The target is an NlpC/P60 domain-containing protein.

Target sequence: MWTDDWIGLPYAERGRGPEAFDCLGLWLALQQLRFGREIPDPDCTMQAALRQSVVDEFRPRFERVEIAEEGDALLFLSAGRPLHLGYALNNRDMLHIEAHSGSRVDCWRSMRWNGKLEGIYRVR

Starting minibinder: SRRAERERRALRRLFGRGRALAEFLFRRTLARRGPAEAERATREFAEKYKARFARFRVDRELVRELQRRLDAYADSLISQ

Structure prediction before any mutation:
Amino acid sequence: MWTDDWIGLPYAERGRGPEAFDCLGLWLALQQLRFGREIPDPDCTMQAALRQSVVDEFRPRFERVEIAEEGDALLFLSAGRPLHLGYALNNRDMLHIEAHSGSRVDCWRSMRWNGKLEGIYRVR
Amino acid sequence: SRRAERERRALRRLFGRGRALAEFLFRRTLARRGPAEAERATREFAEKYKARFARFRVDRELVRELQRRLDAYADSLISQ
């Protein structure tokens, strides 16, 4: 499984690799690796990007979907503010990275994540 | 021993990550900067990354082998 080599990677705020990543940086890296996609990088944290209305500039690039497929962006909020971004592997699992644990595969249907999911977004 | 086995597993995981990161860096740099920059960046990454293997002291033969394999992998990316 290709994901095995992407587990245990270190976290860095605004990290874009190859040494370390944040949640947005990891998602962008996997788009390049798995799909050859060059998605414009706001060069900031996910939370900062959403606050700066960068999402409006990128909105035409994404379709909101109800069932996740590999590569989809899983957006998580807390109290209406951006919390986290995961790379969907399927409609249950994501590859993602957090500051305290490094990159790993988690079930985004779990109690920790399911209630925080704002939406699933697919690149067009 | 179990310590030796743990170190070999950790070393092999580090190697697998090195391959994945080298491929990512090569593809990204190729798309953004072209083949000359992709080659330069990938070789520089491989050299710096190999230094991380030096802390594994139990199986020095495996360290040298995986360093050689990382270089070979970088070469294979570049020659494609």
């Amino acid at each position: 499984m290709w994901t095995d080599d992407w587990i245990g990677l270190p976290y860095a705020e605004r990290g874009r690799g190859p040494e370390a990543f944040d949640c947005l940086g990891l998602w962008l890296a996997l788009q390049q690796l798995r799909f050859g996609r060059e998605i414009p990088d706001p060069d900031c944290t996910m939370q900062a990007a959403l606050r700066q209305s960068v999402v409006d500039e990128f909105r035409p690039r994404f379709e909101r979907v109800e069932i996740a497929e590999e590569g989809d962006a899983l957006l998580f909020l807390s109290a209406g503010r951006p919390l986290h971004l995961g790379y969907a592997l399927n409609n249950r699992d994501m590859l993602h990275i957090e500051a305290h644990s490094g990159s790993r595969v988690d079930c985004w249907r779990s109690m920790r994540w399911n209630g925080k999911l704002e939406g699933i977004y697919r690149v067009r | 021993s179990r310590r030796a086995e743990r170190e070999r597993r950790a070393l092999r995981r580090l190697f697998g990550r090195g391959r994945a990161l080298a491929e990512f860096l090569f593809r990204r740099t190729l798309a953004r900067r072209g083949p000359a920059e992709a080659e330069r960046a990938t070789r520089e990454f491989a050299e710096k990354y190999k230094a991380r293997f030096a802390r594994f002291r139990v199986d020095r033969e495996l360290v040298r082998e995986l360093q050689r394999r990382l270089d070979a992998y970088a070469d294979s990316l570049i020659s494609q």

All structures and changes in binding described here were predicted by computation, and none was measured.

The first mutant was L21E, which was predicted to weaken affinity for the target severely. Binder L21, in helix 1, had nestled against target W6, L9, P18 and F21, and with glutamate there the binder could not be placed reliably. The likely cause was the cost of burying a charge among nonpolar side chains. The starting sequence remained the working design.

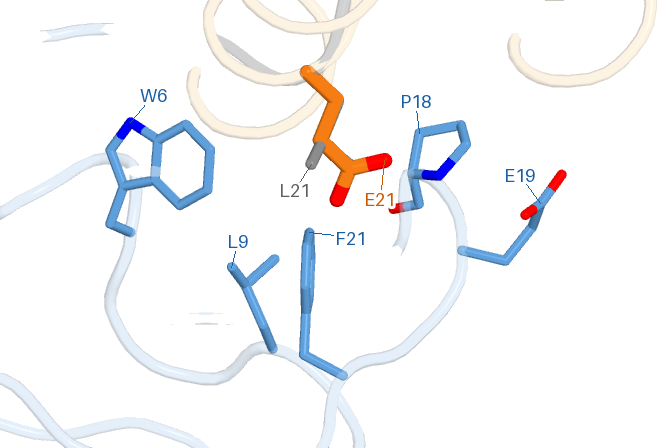
L21E overlaid on the earlier pose near target W6, L9, P18 and F21, with the old side chain in gray, the new one in orange and target residues in blue. In every panel, a dashed line is a polar contact in that particular model; the text goes by what most predictions agree on, which may be fewer bonds.

R17Q with R32Q appeared to improve predicted binding. Binder R17 had hydrogen bonded to the backbone of target I7 and lain against G8 and L9. Glutamine kept the I7 bond and the L9 contact, traded G8 for D5, and added a bond to the D5 backbone. Further along helix 1, R32Q gave up a salt bridge and only grazed target E38. The added backbone bond may have outweighed that loss, but neither edit was tried alone. Both went into the working design.

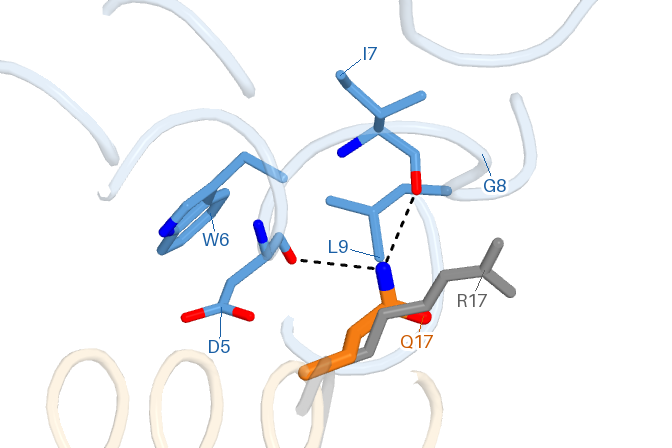
R17Q beside target D5, W6, I7, G8 and L9.

With L21Y and R27K in place, modelled binding was much weaker than for the working design. No dependable pose emerged. Tyrosine may have been too bulky or polar for the patch around target W6 and F21, while lysine may not have replaced binder R27, which had leaned on target Q32 and bonded to the L33 backbone.

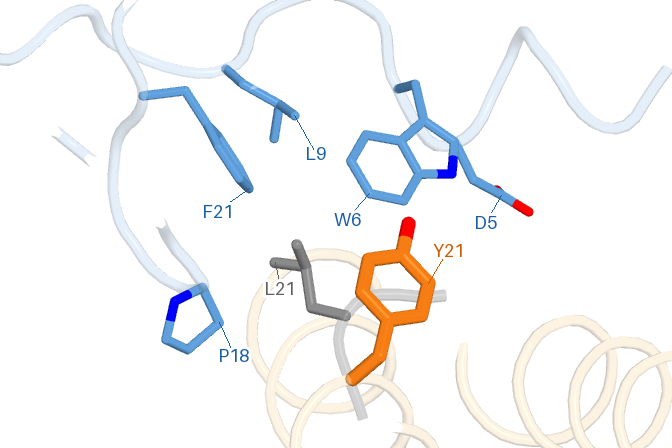
L21Y among target W6, L9, P18 and F21.

The pair A20L and F24L lowered predicted affinity. Leucine at binder position 20 touched target D5 and W6, as alanine had. At position 24, leucine held on to target F21 and A29 but no longer reached W6 or G17. Binder L21 also lost target W6, and binder A31 lost E38, suggesting that the helix sat differently. Either edit could have been responsible.

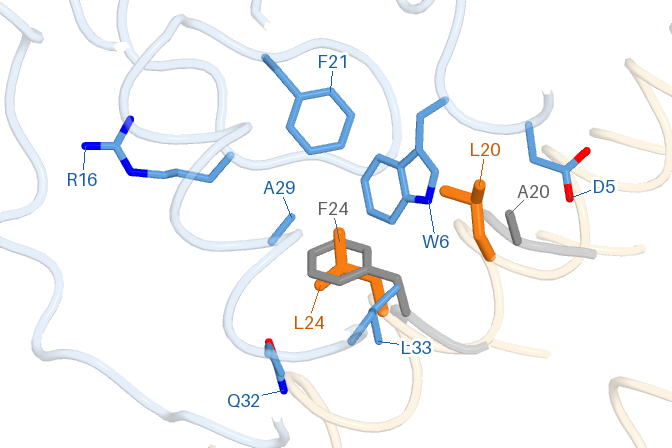
A20L and F24L with target D5, W6, F21, A29 and L33.

A20T appeared to have little effect on computed binding. Threonine retained the contacts with target D5 and W6 and added a hydrogen bond to W6. A hydroxyl has to shed water to enter an interface, so the new bond may only have repaid that cost. The working design kept alanine.

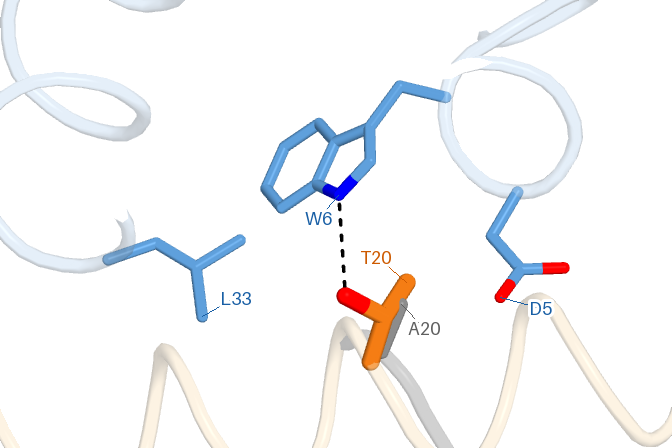
A20T next to target D5, W6 and L33.

With Q17F and A31H, binding was predicted to be far weaker than for the working design, and the binder's position became uncertain. Phenylalanine has no polar side-chain atoms to reproduce the bonds from binder Q17 to the backbone of target D5 and I7. That was a plausible cause, although histidine may also have crowded target E38, where binder A31 had rested.

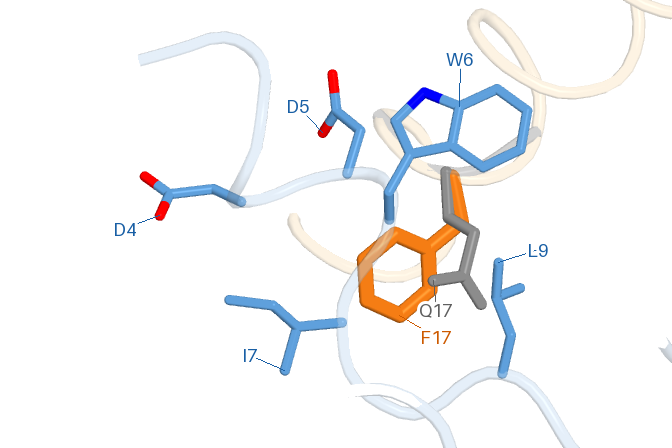
Q17F superimposed on the earlier pose, near target D5, W6, I7 and L9.

For A20E with R27Q, the prediction was reduced affinity. Binder E20 hydrogen bonded to target W6 but brought its negative charge close to D5. Binder Q27 lost arginine's bond to the target L33 backbone and scarcely reached target Q32. Charge repulsion and the lost bond could both have contributed.

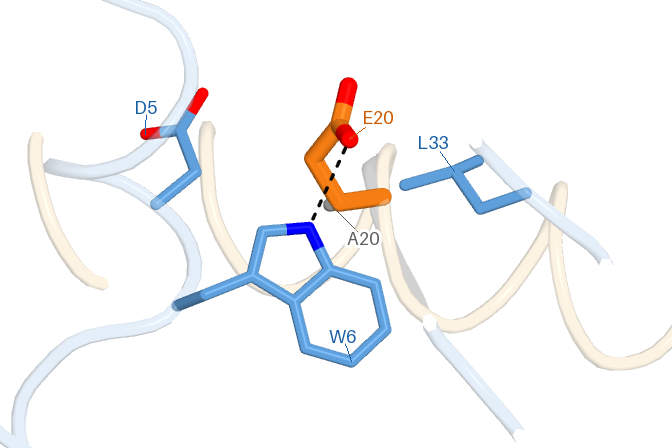
A20E alongside target D5, W6 and L33.

F24V seemed to leave predicted binding about where it was. The binder's phenylalanine had covered target W6, G17, F21 and A29, whereas valine met W6, A29 and L33. An aromatic ring was evidently not essential here, perhaps because a smaller hydrophobic side chain could find other packing while staying on W6. The edit was not carried forward.

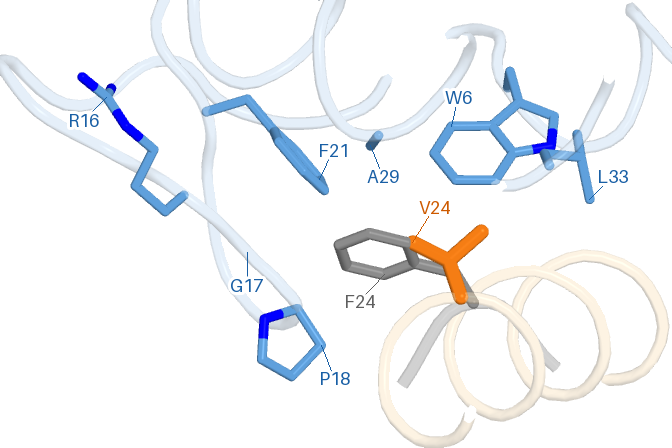
F24V amid target W6, G17, F21, A29 and L33.

With L25M and F45L in place, computed binding fell far below that of the working design. Both binder positions, 25 in helix 1 and 45 in helix 2, still touched target P18. Elsewhere, binder Q17 lost its bond to the target D5 backbone and binder A31 left E38, while binder R19 gained a salt bridge to D5 and binder F24 reached P18. The helices may have shifted, but this mix of gains and losses did not readily explain so large a drop.

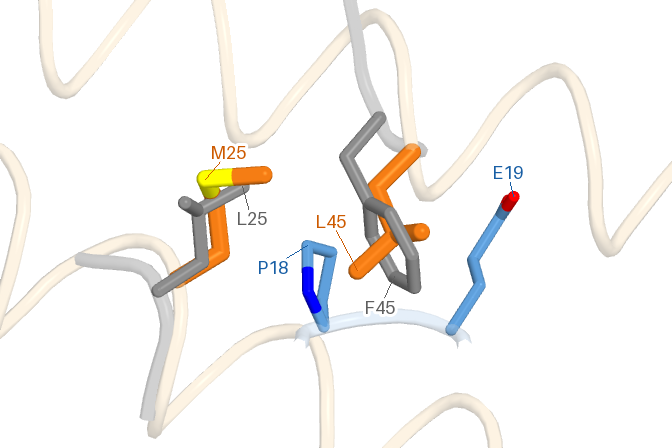
L25M and F45L by target P18 and E19.

Combining R13P and R28Y sharply reduced predicted affinity. Both binder arginines had hydrogen bonded to the target backbone, R13 at I7 and R28 at R16 and G17. Proline made no lasting contact, tyrosine only brushed target Q32, and binder L21 came away from target F21. Besides removing a bond, proline may have distorted helix 1, since it lacks the backbone NH that a helix uses.

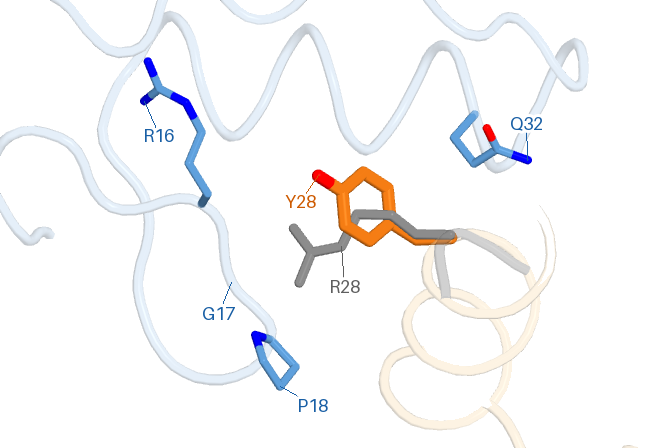
R28Y with target R16, G17, P18 and Q32.

Q17V appeared to impair modelled binding badly. Valine still touched target D5, but the backbone bonds to D5 and I7 were gone, as was the contact with L9. As a single edit, this was good evidence that binder position 17 needed the reach and polar tip to engage that stretch of backbone.

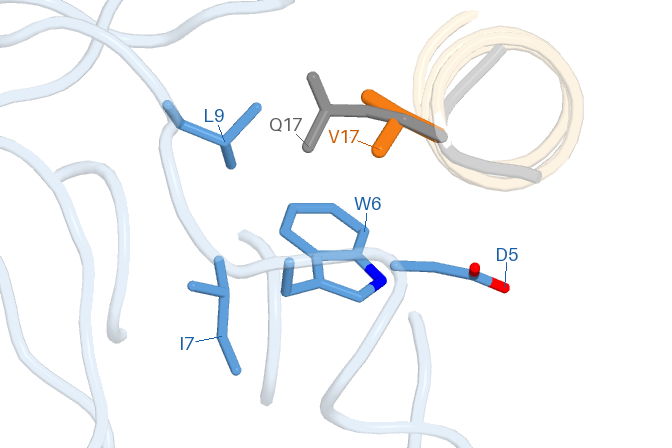
Q17V facing target D5, W6, I7 and L9.

With L21A and F24W, the binder was expected to bind much more weakly than the working design. The original side chains had shared target W6 and F21, and the mutant gave no trustworthy pose. Alanine probably left a hollow that a larger ring one turn away could not fill, though tryptophan could also have clashed in its own right.

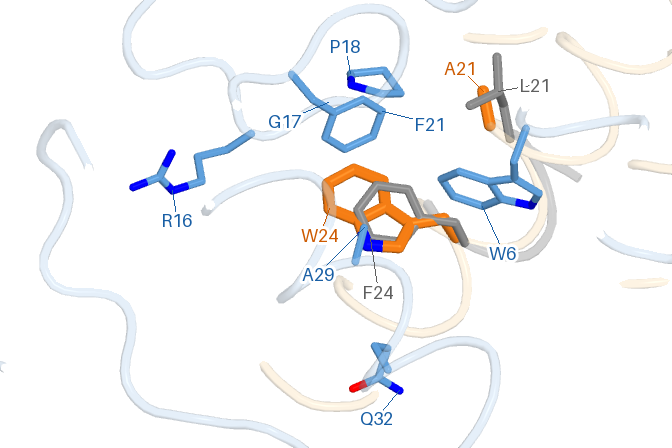
L21A and F24W near target W6, P18, F21 and A29.

R13W plus Q32K brought a large loss of predicted affinity. The complex could not be modelled with confidence. Binder R13 had bonded to the target I7 backbone, whereas binder Q32 had hardly met target E38. That made R13W the likelier culprit, though the pairing left the question open.

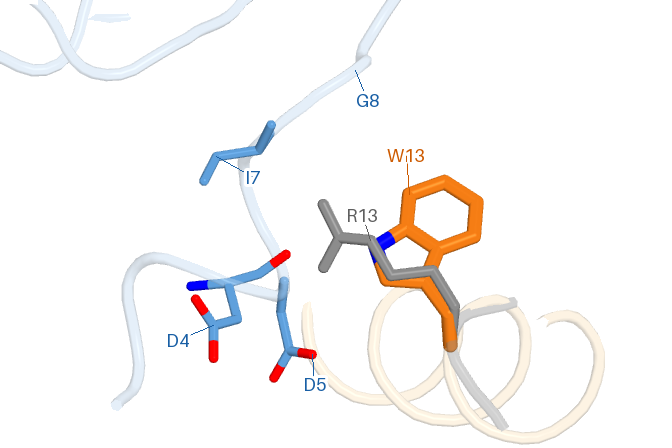
R13W laid over the earlier pose, beside target D4, D5, I7 and G8.

Q17W appeared to weaken computed binding greatly, and no convincing bound arrangement was found. A large, rigid indole was presumably unable to fit against the backbone of target D5 and I7 and bond to it as glutamine's amide had.

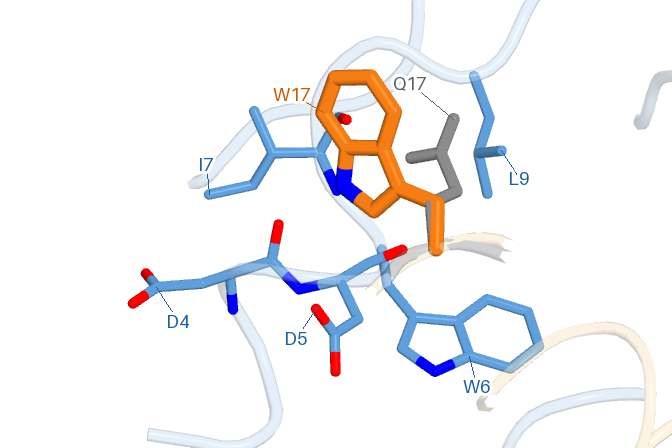
Q17W placed on the earlier pose, with target D5, W6, I7 and L9.

With A31P and Y73F in place, predicted binding was about the same as for the working design. Proline loosened the contact with target E38, and binder position 73, in helix 3, had no stable contact before or after. Binder F24 picked up target P18. Proline may have been tolerated because it lay late in helix 1, at the edge of the interface. Neither edit was kept.

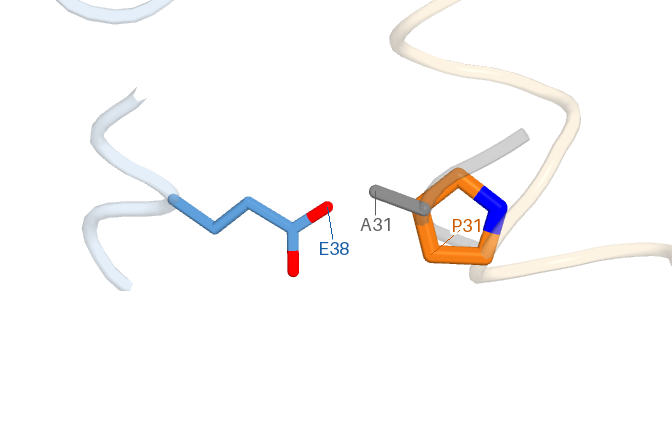
A31P opposite target E38.

As for G16K with R28E, predicted affinity dropped steeply. Binder K16 formed a salt bridge with target D5, which glycine had only skimmed. Binder E28, however, lost arginine's bonds to the backbone of target R16 and G17, and a carboxylate cannot donate to backbone carbonyls. Binder A20, L21 and F24 also parted from target W6, F21 and G17, respectively, although binder F45 gained target E19.

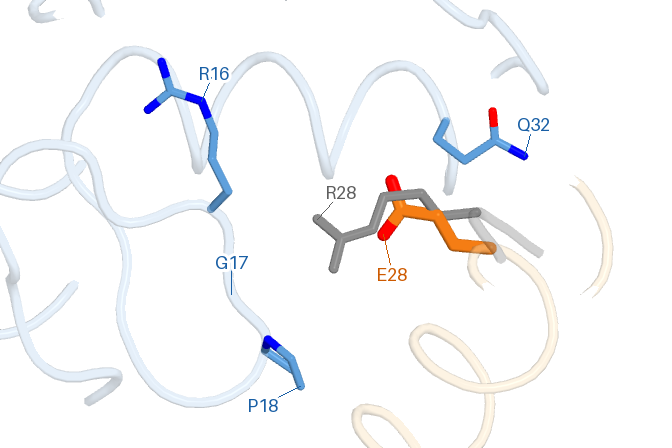
R28E near target R16, G17, P18 and Q32.

G16K alone appeared to make no real difference to modelled binding. This time lysine made only glancing contact with target D5, much like glycine, and binder F24 gained target P18. That pointed to R28E as the main source of the previous mutant's loss. The working design kept glycine.

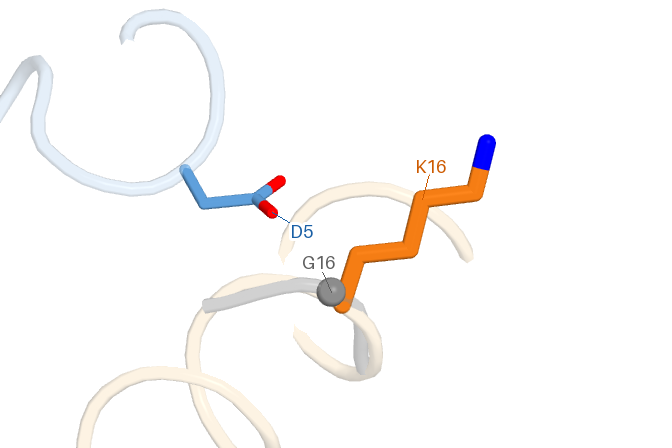
G16K next to target D5.

With A20S in place, predicted binding was stronger than for the working design. Serine preserved alanine's packing against target D5 and W6 and added a hydrogen bond to D5. Threonine had bonded to W6 instead, without benefit, so the gain may have come from a small, unbranched side chain that could turn its hydroxyl toward the aspartate. The edit was kept.

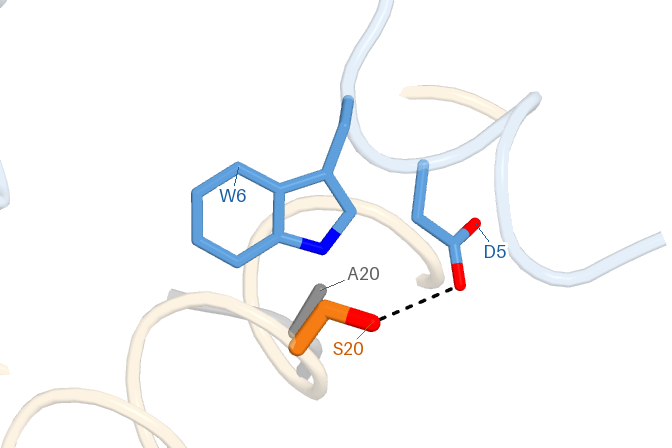
A20S beside target D5 and W6.

The best design overall carried R17Q, A20S and R32Q. It was predicted to bind far better than the starting design, and its interface was modelled with confidence.

Final sequence: SRRAERERRALRRLFGQGRSLAEFLFRRTLAQRGPAEAERATREFAEKYKARFARFRVDRELVRELQRRLDAYADSLISQ

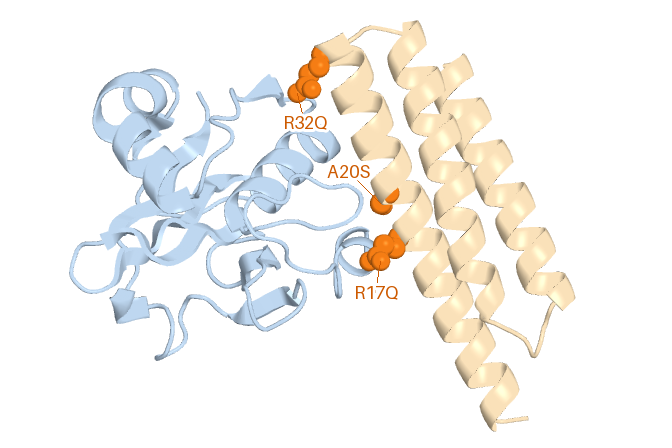
The whole final complex, with the target in pale blue, the binder in pale orange and the side chains changed by R17Q, A20S and R32Q as orange spheres.

Against this target, the predictions favored a binder helix with a hydrophobic center and hydrogen bonds to the target backbone on either side. At the center, they favored leucine at binder position 21, against target W6, L9, P18 and F21. Every mutant that replaced it fared far worse, though only glutamate was tried alone. Binder position 24 accepted phenylalanine or valine. Binder L25 and F45, both on target P18, were best left as they were, judging from one joint change.

On one side of that center, the predictions favored glutamine at binder position 17, bonding to the backbone of target D5 and I7, and serine at 20, bonding to D5. Keeping binder R13 also looked prudent, although that evidence came from paired edits. On the other side, they favored arginine at binder position 28 for the backbone of target R16 and G17. Binder positions 16, 31 and 73 each tolerated a change, and the salt bridge from position 32 to target E38 could be given up, at least alongside R17Q.

The predictions argued against an acidic residue at binder position 21 or 28, and against valine or aromatic residues at 17. On the weaker evidence of paired edits, they also disfavored leucine or glutamate at 20, proline or tryptophan at 13, and replacing binder R27.